The target is a bacterial SprT-like domain-containing protein.

Target sequence: MIFYVTGKCKNKDVVEQYVINCLKYLNLHRMTSKSVIINFKNKVEGDAQGYCFAIEKDAEVTISKTWDGRKLTFMEQMQTLAHELVHVKQYFRNELSYGETGDFCWKKRNAGGYKYENQPWEKEAFKMEKEIFVECFPFHMEIN

Starting minibinder: NLSILEIAQIAEEVKERLGIKDPDEYMKLANAFELSLEQSVEEVENMSQEEVRELYKKAMAAQ

Backbone model:
């Protein structure tokens, strides 16, 4: 998968290596016709920590540097990034979609009745983000 | 001032020395160190096991 890191972010080389590792962990790296833009913003609309949108072959992940009136640490932003990349996996594998009525569809069934904390795709993303961070963060990356 | 990679390296060393296996606990440790860690990589490498436990406790209590 082709990826681009956009927006002003510190430690861009670390972020790029982390994304490489995450895409391999999720088995997305072989989807060579698809792309993801990872955009860092000071604030995301609706005061979310992150956002994922996908259409056809292209995804956008947006990572907020602030949430609930405070700055997010770099480590918190990397955890959010893992969370949103799980959604990229869900979209590109046709597990999650946005139906004609505006409701989410999960594994090809209408899923509009869930509260956020009960959404199966969010439960998966919250569980996997922790495993991804531990396995994929480049703790030993050399920077000159 | 510690770089993000130095903080991450120390978090991994503390994880290994204390046998932390829970991903949630590890994520909390890395975040706590970003906020509060003052020691260098070398200082942590030279710590006794008891000193490492105290470093962990101090970081986690500051959250």
């Amino acid at each position: 998968m082709i990826f681009y890191v956009t927006g002003k972010c510190k430690n861009k080389d670390v972020v790029e290596q982390y994304v490489i590792n995450c895409l391999k962990y999720l088995n997305l790296h072989r989807m060579t016709s698809k792309s993801v833009i990872i955009n860092f913003k000071n604030k995301v609309e609706g005061d979310a920590q992150g956002y994922c949108f996908a259409i056809e072959k292209d995804a956008e992940v947006t990572i907020s540097k602030t949430w609930d009136g405070r700055k997010l640490t770099f480590m918190e932003q990397m955890q959010t990034l893992a969370h949103e990349l799980v959604h990229v996996k869900q979209y590109f594998r046709n597990e999650l979609s946005y139906g004609e009525t505006g409701d989410f569809c999960w594994k090809k069934r209408n899923a509009g009745g869930y509260k956020y904390e009960n959404q199966p795709w969010e439960k998966e993303a919250f569980k996997m983000e922790k495993e991804i961070f531990v396995e994929c963060f480049p703790f030993h990356m050399e920077i000159n | 001032n510690l770089s993000i990679l130095e903080i991450a390296q120390i978090a991994e060393e503390v994880k290994e020395r204390l046998g932390i296996k829970d991903p949630d606990e590890y994520m909390k440790l890395a975040n706590a160190f970003e906020l509060s860690l003052e020691q260098s990589v070398e200082e942590v490498e030279n710590m006794s096991q008891e000193e490492v436990r105290e470093l962990y406790k101090k970081a986690m209590a500051a959250q």

Nothing here is measured in a lab: every structure and outcome is a computational prediction.

The first variant is Glu34→Asn. Glu34, on the binder's second helix, lies against target Thr73, Phe74 and Met75 and hydrogen-bonds to the backbone of the last two. Put simply, the swap is predicted to make the binder stick far less tightly. No reliable bound structure emerges, perhaps because the shorter, neutral Asn cannot reproduce those bonds. The starting design remains the current lead.

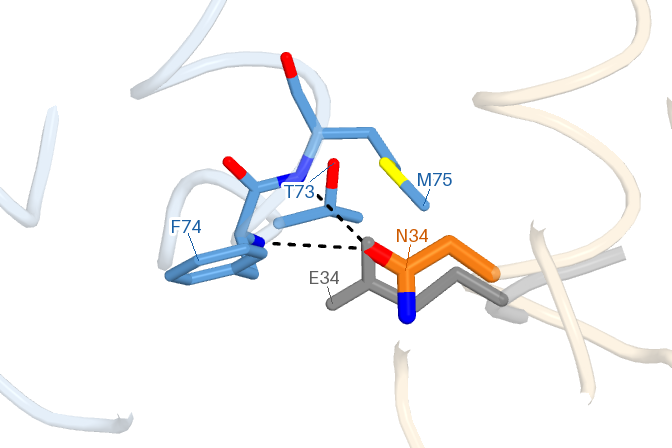
Binder Glu34→Asn beside target Thr73, Phe74 and Met75, with the old side chain gray, the new one orange and the target blue. Throughout, dashed lines are the polar contacts of just the one model drawn; some don't hold up in repeat predictions, and the text doesn't count them.

Next is Ile4→Met/Leu35→Gly. Ile4, on the binder's first helix, touches target Asn11, Phe74 and Met75, while Leu35, on the second, meets Thr73. The modeled complex suggests much looser binding than the current lead's, with an uncertain placement. Gly removes a side chain and tends to destabilize helices, but either swap could be responsible. Both are dropped.

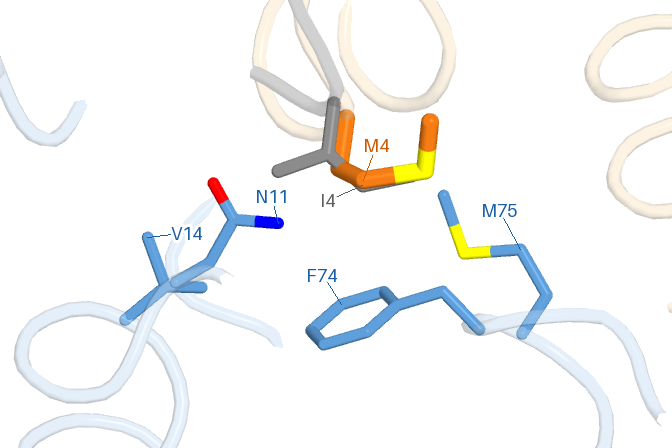
Ile4→Met with target Asn11, Val14, Phe74 and Met75.

Ala8→Pro changes a first-helix residue that rests on target Phe137 and Phe139. The variant is likely a looser binder, by prediction, and is set aside. Pro keeps both contacts and adds Met75. Binder Gln9 gains Phe139, while Ala30 loses Met75. Proline lacks a backbone NH and may distort the helix.

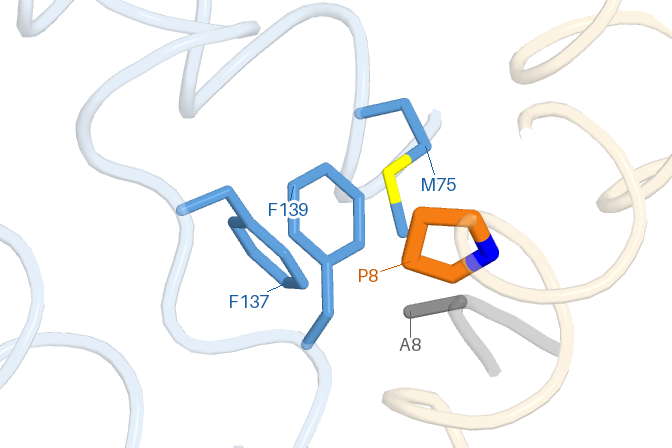
Ala8→Pro with target Met75, Phe137 and Phe139.

Ile4→Ser/Met27→Arg alters Ile4's contact with target Asn11, Phe74 and Met75, along with second-helix Met27, which lies on Gln79, Lys130 and Phe133. In short, the pair is predicted to stick much less tightly and is discarded. The binder finds no dependable position. Both swaps put polar groups on largely nonpolar surfaces, though their effects cannot be separated.

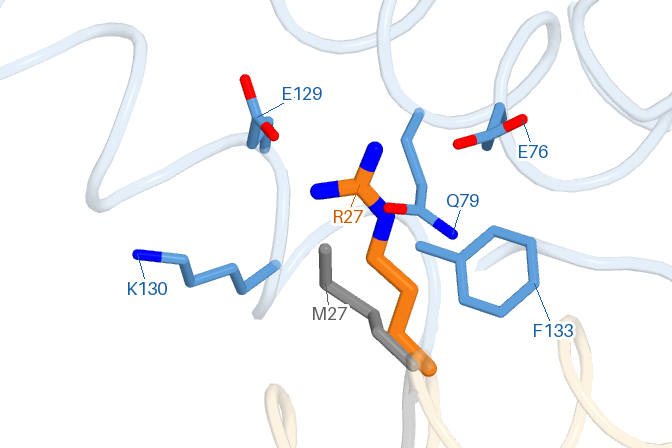
Met27→Arg, overlaid on the earlier pose, near target Gln79, Lys130 and Phe133.

In Leu5→Met/Pro23→Lys, first-helix Leu5 starts out against target Val14, Met141 and Ile143, and second-helix Pro23 against Lys130. Modeling suggests that the pair loosens binding, so the current lead stands. Met5 adds Phe139, and Lys23 moves to Glu131 and Val134. Binder Ile4 and Ala30 both lose target Met75, which may outweigh the gains.

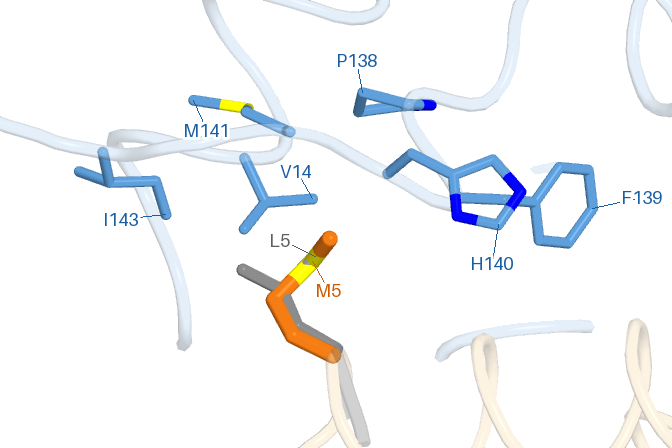
Leu5→Met with target Val14, Phe139, Met141 and Ile143.

Gln9→Arg/Met27→Phe follows. First-helix Gln9 only grazes target Phe139, and Met27 contacts Gln79, Lys130 and Phe133. The pair is expected to make a far tighter binder and becomes the current lead. Phe27 keeps Gln79 and Phe133, gives up Lys130, and adds Met75 and Glu76. Arg9 brushes Ile143, and binder Ile4 loses Met75. An aromatic ring fitting between target Met75 and Phe133 is a plausible explanation, but neither swap is tested alone.

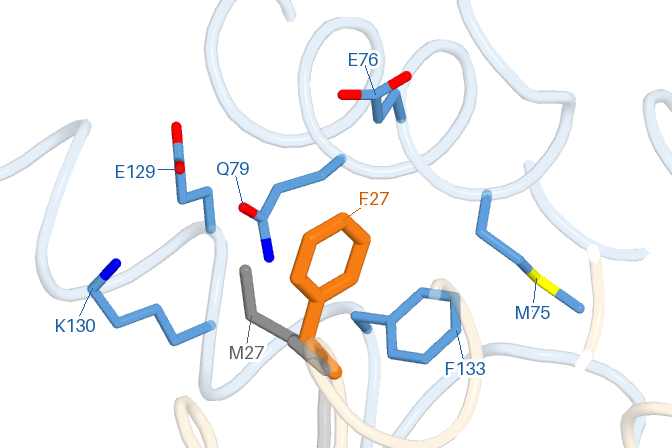
Met27→Phe with target Met75, Glu76, Gln79, Lys130 and Phe133.

Ala30→Val enlarges a second-helix residue facing target Met75 and Phe133. Put simply, the binder is predicted to stick more tightly, and this variant takes over as the current lead. Val touches the same two residues, and binder Ile4 regains Met75. The modest extra bulk probably fills a small nonpolar gap.

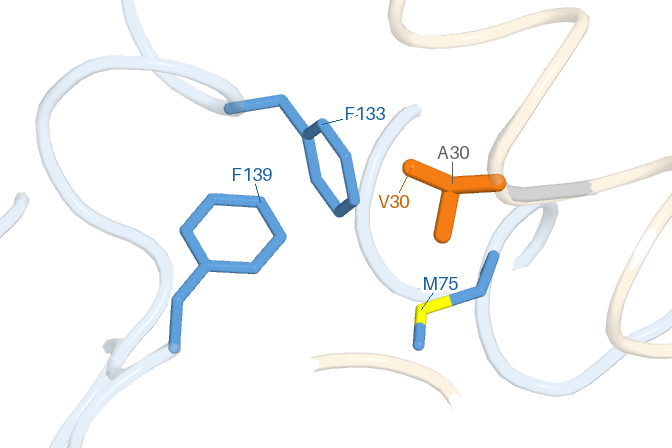
Ala30→Val with target Met75, Phe133 and Phe139.

Tyr26→Phe removes the hydroxyl from a second-helix ring lying on target Val134 and Phe139. The modeled complex suggests essentially unchanged binding. Phe makes the same contacts, so the hydroxyl seems to contribute little. The current lead keeps Tyr.

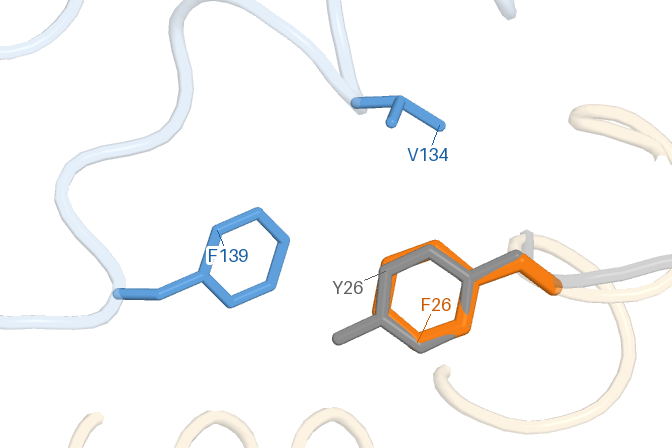
Tyr26→Phe with target Val134 and Phe139.

Leu5→Tyr/Glu34→Ala changes both helices. Leu5 sits on target Val14, Met141 and Ile143. Glu34 now touches Thr73 and Phe74 and still bonds to the Phe74 and Met75 backbone. The predicted result is a much looser binder, which is not kept. No convincing complex forms. Ala cannot make Glu's side-chain hydrogen bonds, and Tyr may also crowd its site.

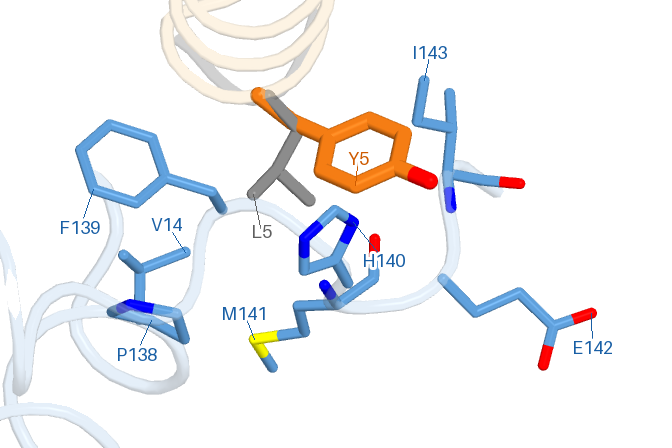
Leu5→Tyr, overlaid on the earlier pose, near target Val14, Met141 and Ile143.

Tyr26→Asp replaces the ring on target Val134 and Phe139 with a small acid. In plain terms, the binder is predicted to stick far less tightly, and Tyr stays. The binder's placement becomes unreliable. Since Phe is tolerated here, the likely cause is the lost ring, together with a charge facing a hydrophobic patch.

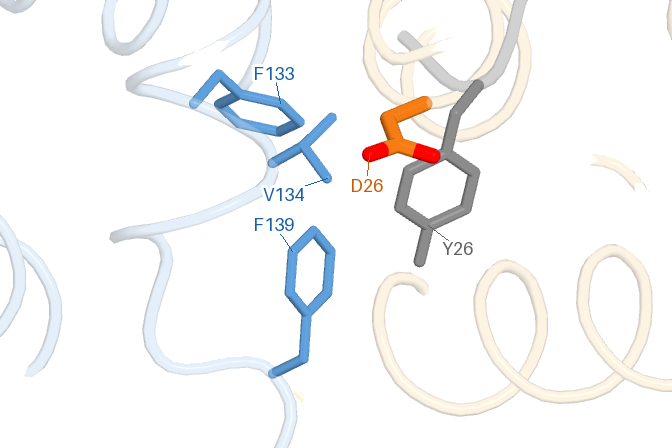
Tyr26→Asp, overlaid on the earlier pose, near target Phe133, Val134 and Phe139.

Glu6→Asn/Glu34→Pro combines a first-helix residue that skims target Ile143 with the one bonded to the Phe74 and Met75 backbone. Modeling points to sharply loosened binding, with no trustworthy complex, and both swaps are dropped. Pro removes those hydrogen bonds and may bend the helix. The share due to Asn6 is unknown.

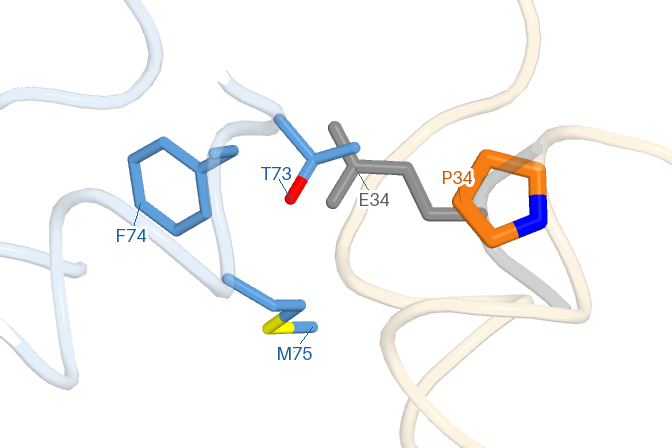
Glu34→Pro, overlaid on the earlier pose, near target Thr73, Phe74 and Met75.

Glu12→Leu alters a first-helix residue that, in the current lead, touches target loop residues Phe139 and His140 and hydrogen-bonds to His140. The swap is expected to give a looser binder and is not adopted. Leu still touches both residues but loses the hydrogen bond, which nonpolar contact apparently cannot replace.

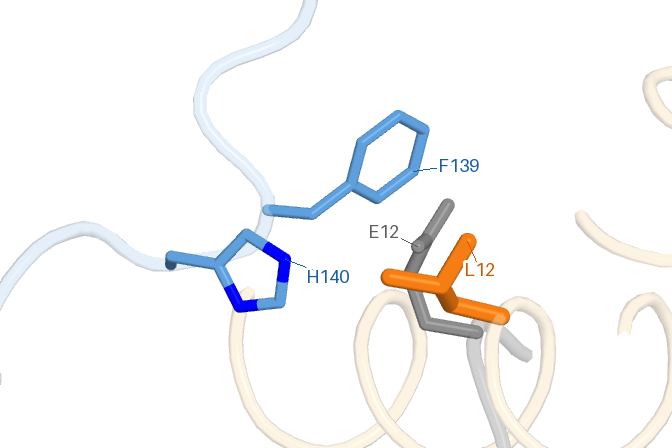
Glu12→Leu with target Phe139 and His140.

Glu34→Asp shortens the acid bonded to the target's Phe74 and Met75 backbone by one carbon. Put simply, the variant is predicted to stick much less tightly, so Glu stays. Asp touches only Met75 and makes neither hydrogen bond, while binder Ile4 picks up Phe137. The charge seems insufficient without the reach.

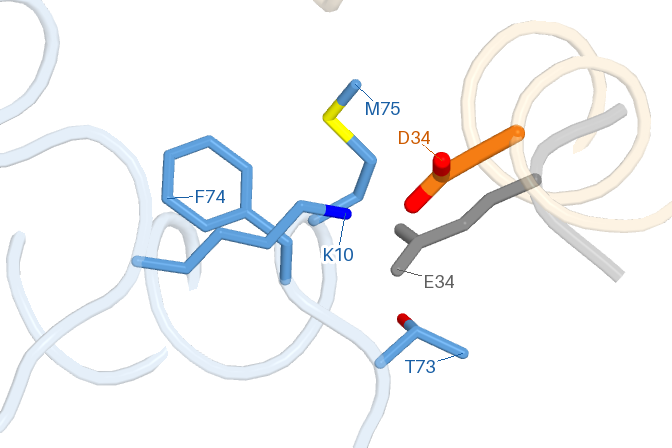
Glu34→Asp with target Thr73, Phe74 and Met75.

Glu34→Gln keeps the length of that backbone-bonded side chain but makes it neutral. The modeled complex suggests far looser binding, and the current lead is unchanged. Gln still touches target Thr73 and Phe74, retains the Met75 backbone bond and adds a bond to Thr73, but loses the Phe74 backbone bond. Phe74 and Met75 begin a target helix, where exposed NH groups suit a negative carboxylate. With the Asp result, this suggests that both length and charge matter.

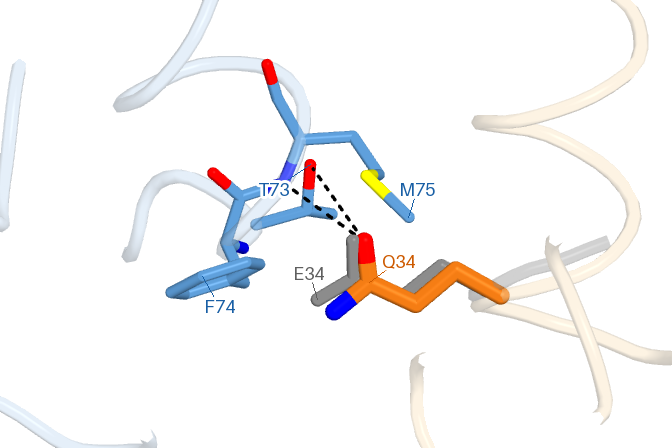
Glu34→Gln with target Thr73, Phe74 and Met75.

Val30→Leu adds further bulk against target Met75 and Phe133. The predicted effect is a looser binder, and Val is retained. Leu keeps both contacts, but the interface shifts. Binder Ala8, Pro23 and Glu34 gain Pro138, Val134 and Met75 respectively, while Leu5 loses Ile143, and Glu12 and Tyr26 lose Phe139. The space seems to fit Val, with Ala too small and Leu large enough to displace the binder.

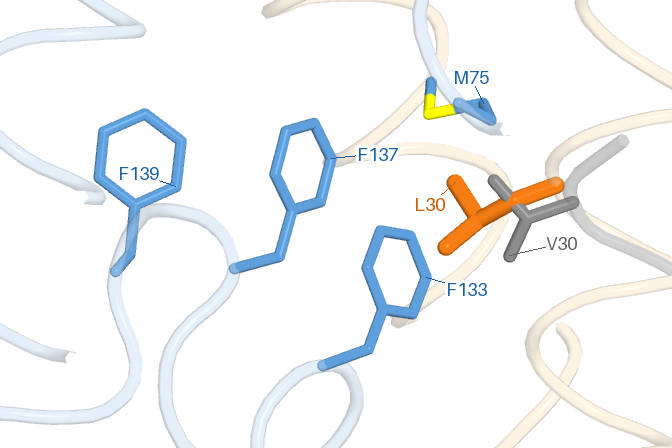
Val30→Leu with target Met75, Phe133, Phe137 and Phe139.

In Lys15→Phe/Asn31→His, first-helix Lys15 hardly reaches target Val134, while second-helix Asn31 hydrogen-bonds to Thr73 and touches Glu76. In short, the pair is predicted to stick far less tightly and is discarded. Phe15 makes no consistent target contact, His31 keeps Asn's interactions and also leans on Thr73, and binder Tyr26 loses Phe139. These changes do not clearly explain so large a drop.

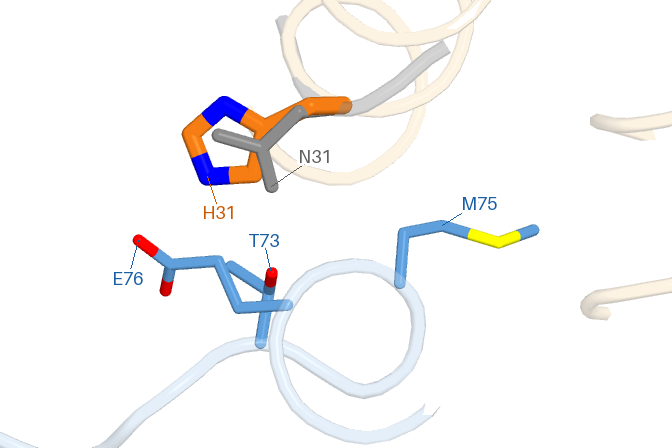
Asn31→His with target Thr73, Met75 and Glu76.

Glu34→Arg reverses the charge beside the target's Phe74 and Met75 backbone. Modeling suggests greatly loosened binding, without a credible bound structure, so Glu remains. Arg's side chain donates hydrogen bonds, probably a poor match for backbone NH groups that need an acceptor.

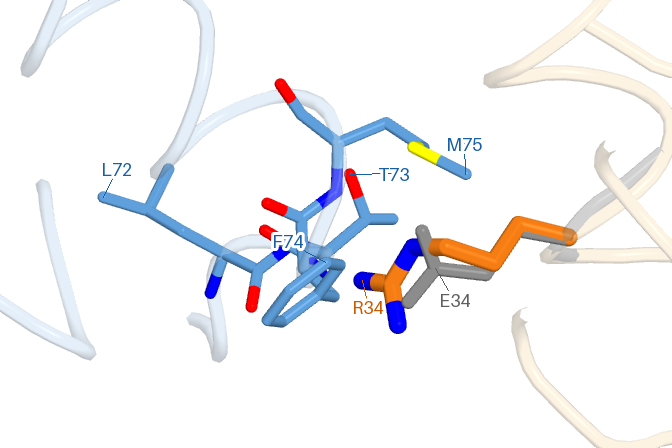
Glu34→Arg, overlaid on the earlier pose, near target Thr73, Phe74 and Met75.

Ala8→Met/Glu34→Asn enlarges a residue that now touches only target Phe139 and again replaces the backbone-bonded Glu. The pair is expected to make a much looser binder and is dropped. No well-defined complex results. Asn34 alone has a similar effect in the starting design, so this says little about Met8.

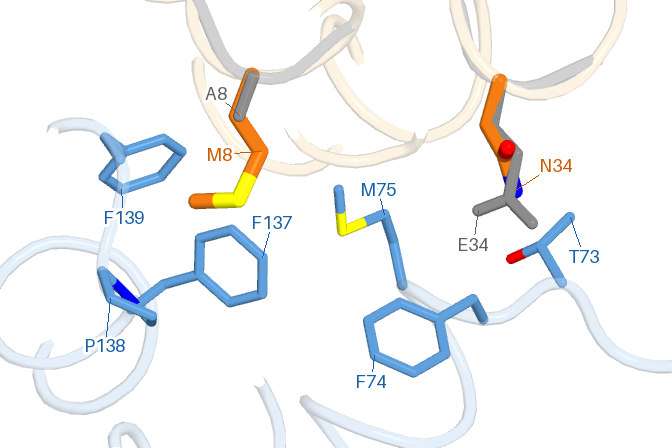
Ala8→Met/Glu34→Asn, overlaid on the earlier pose, near target Thr73, Phe74, Met75, Phe137 and Phe139.

The best design overall carries Gln9→Arg/Met27→Phe/Ala30→Val. It is predicted to bind far more tightly than the starting design, with a confidently modeled interface.

Final sequence: NLSILEIARIAEEVKERLGIKDPDEYFKLVNAFELSLEQSVEEVENMSQEEVRELYKKAMAAQ

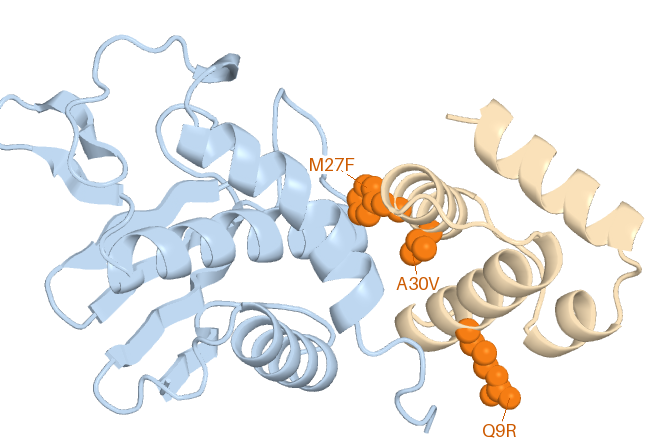
The final complex, with the target pale blue, the binder pale orange and the side chains that differ from the start as orange spheres.

For this target, the predictions favor Glu at binder position 34, capping the helix that begins at target Phe74 and Met75. Every variant that replaces it has much weaker predicted binding, even with Asp or Gln. They also favor closely fitted hydrophobic side chains on target Met75 and Phe133: Val at 30, ahead of Ala or Leu, and Phe at 27, whose benefit is seen only alongside Arg9. Position 26 suits an aromatic ring, Tyr or Phe, against target Val134 and Phe139. At position 12, Glu with its hydrogen bond to target His140 is preferred to Leu.

Binder Ile4, Leu5, Ala8 and Leu35 supply further nonpolar contact, Asn31 bonds to target Thr73, and Asp24 forms a salt bridge with target Lys130. Apart from Ala8, none of these is changed alone, so their individual needs are less certain. The predictions argue against proline at position 8, a small acid at 26, extra bulk beyond Val at 30, and any loss of length or negative charge at 34.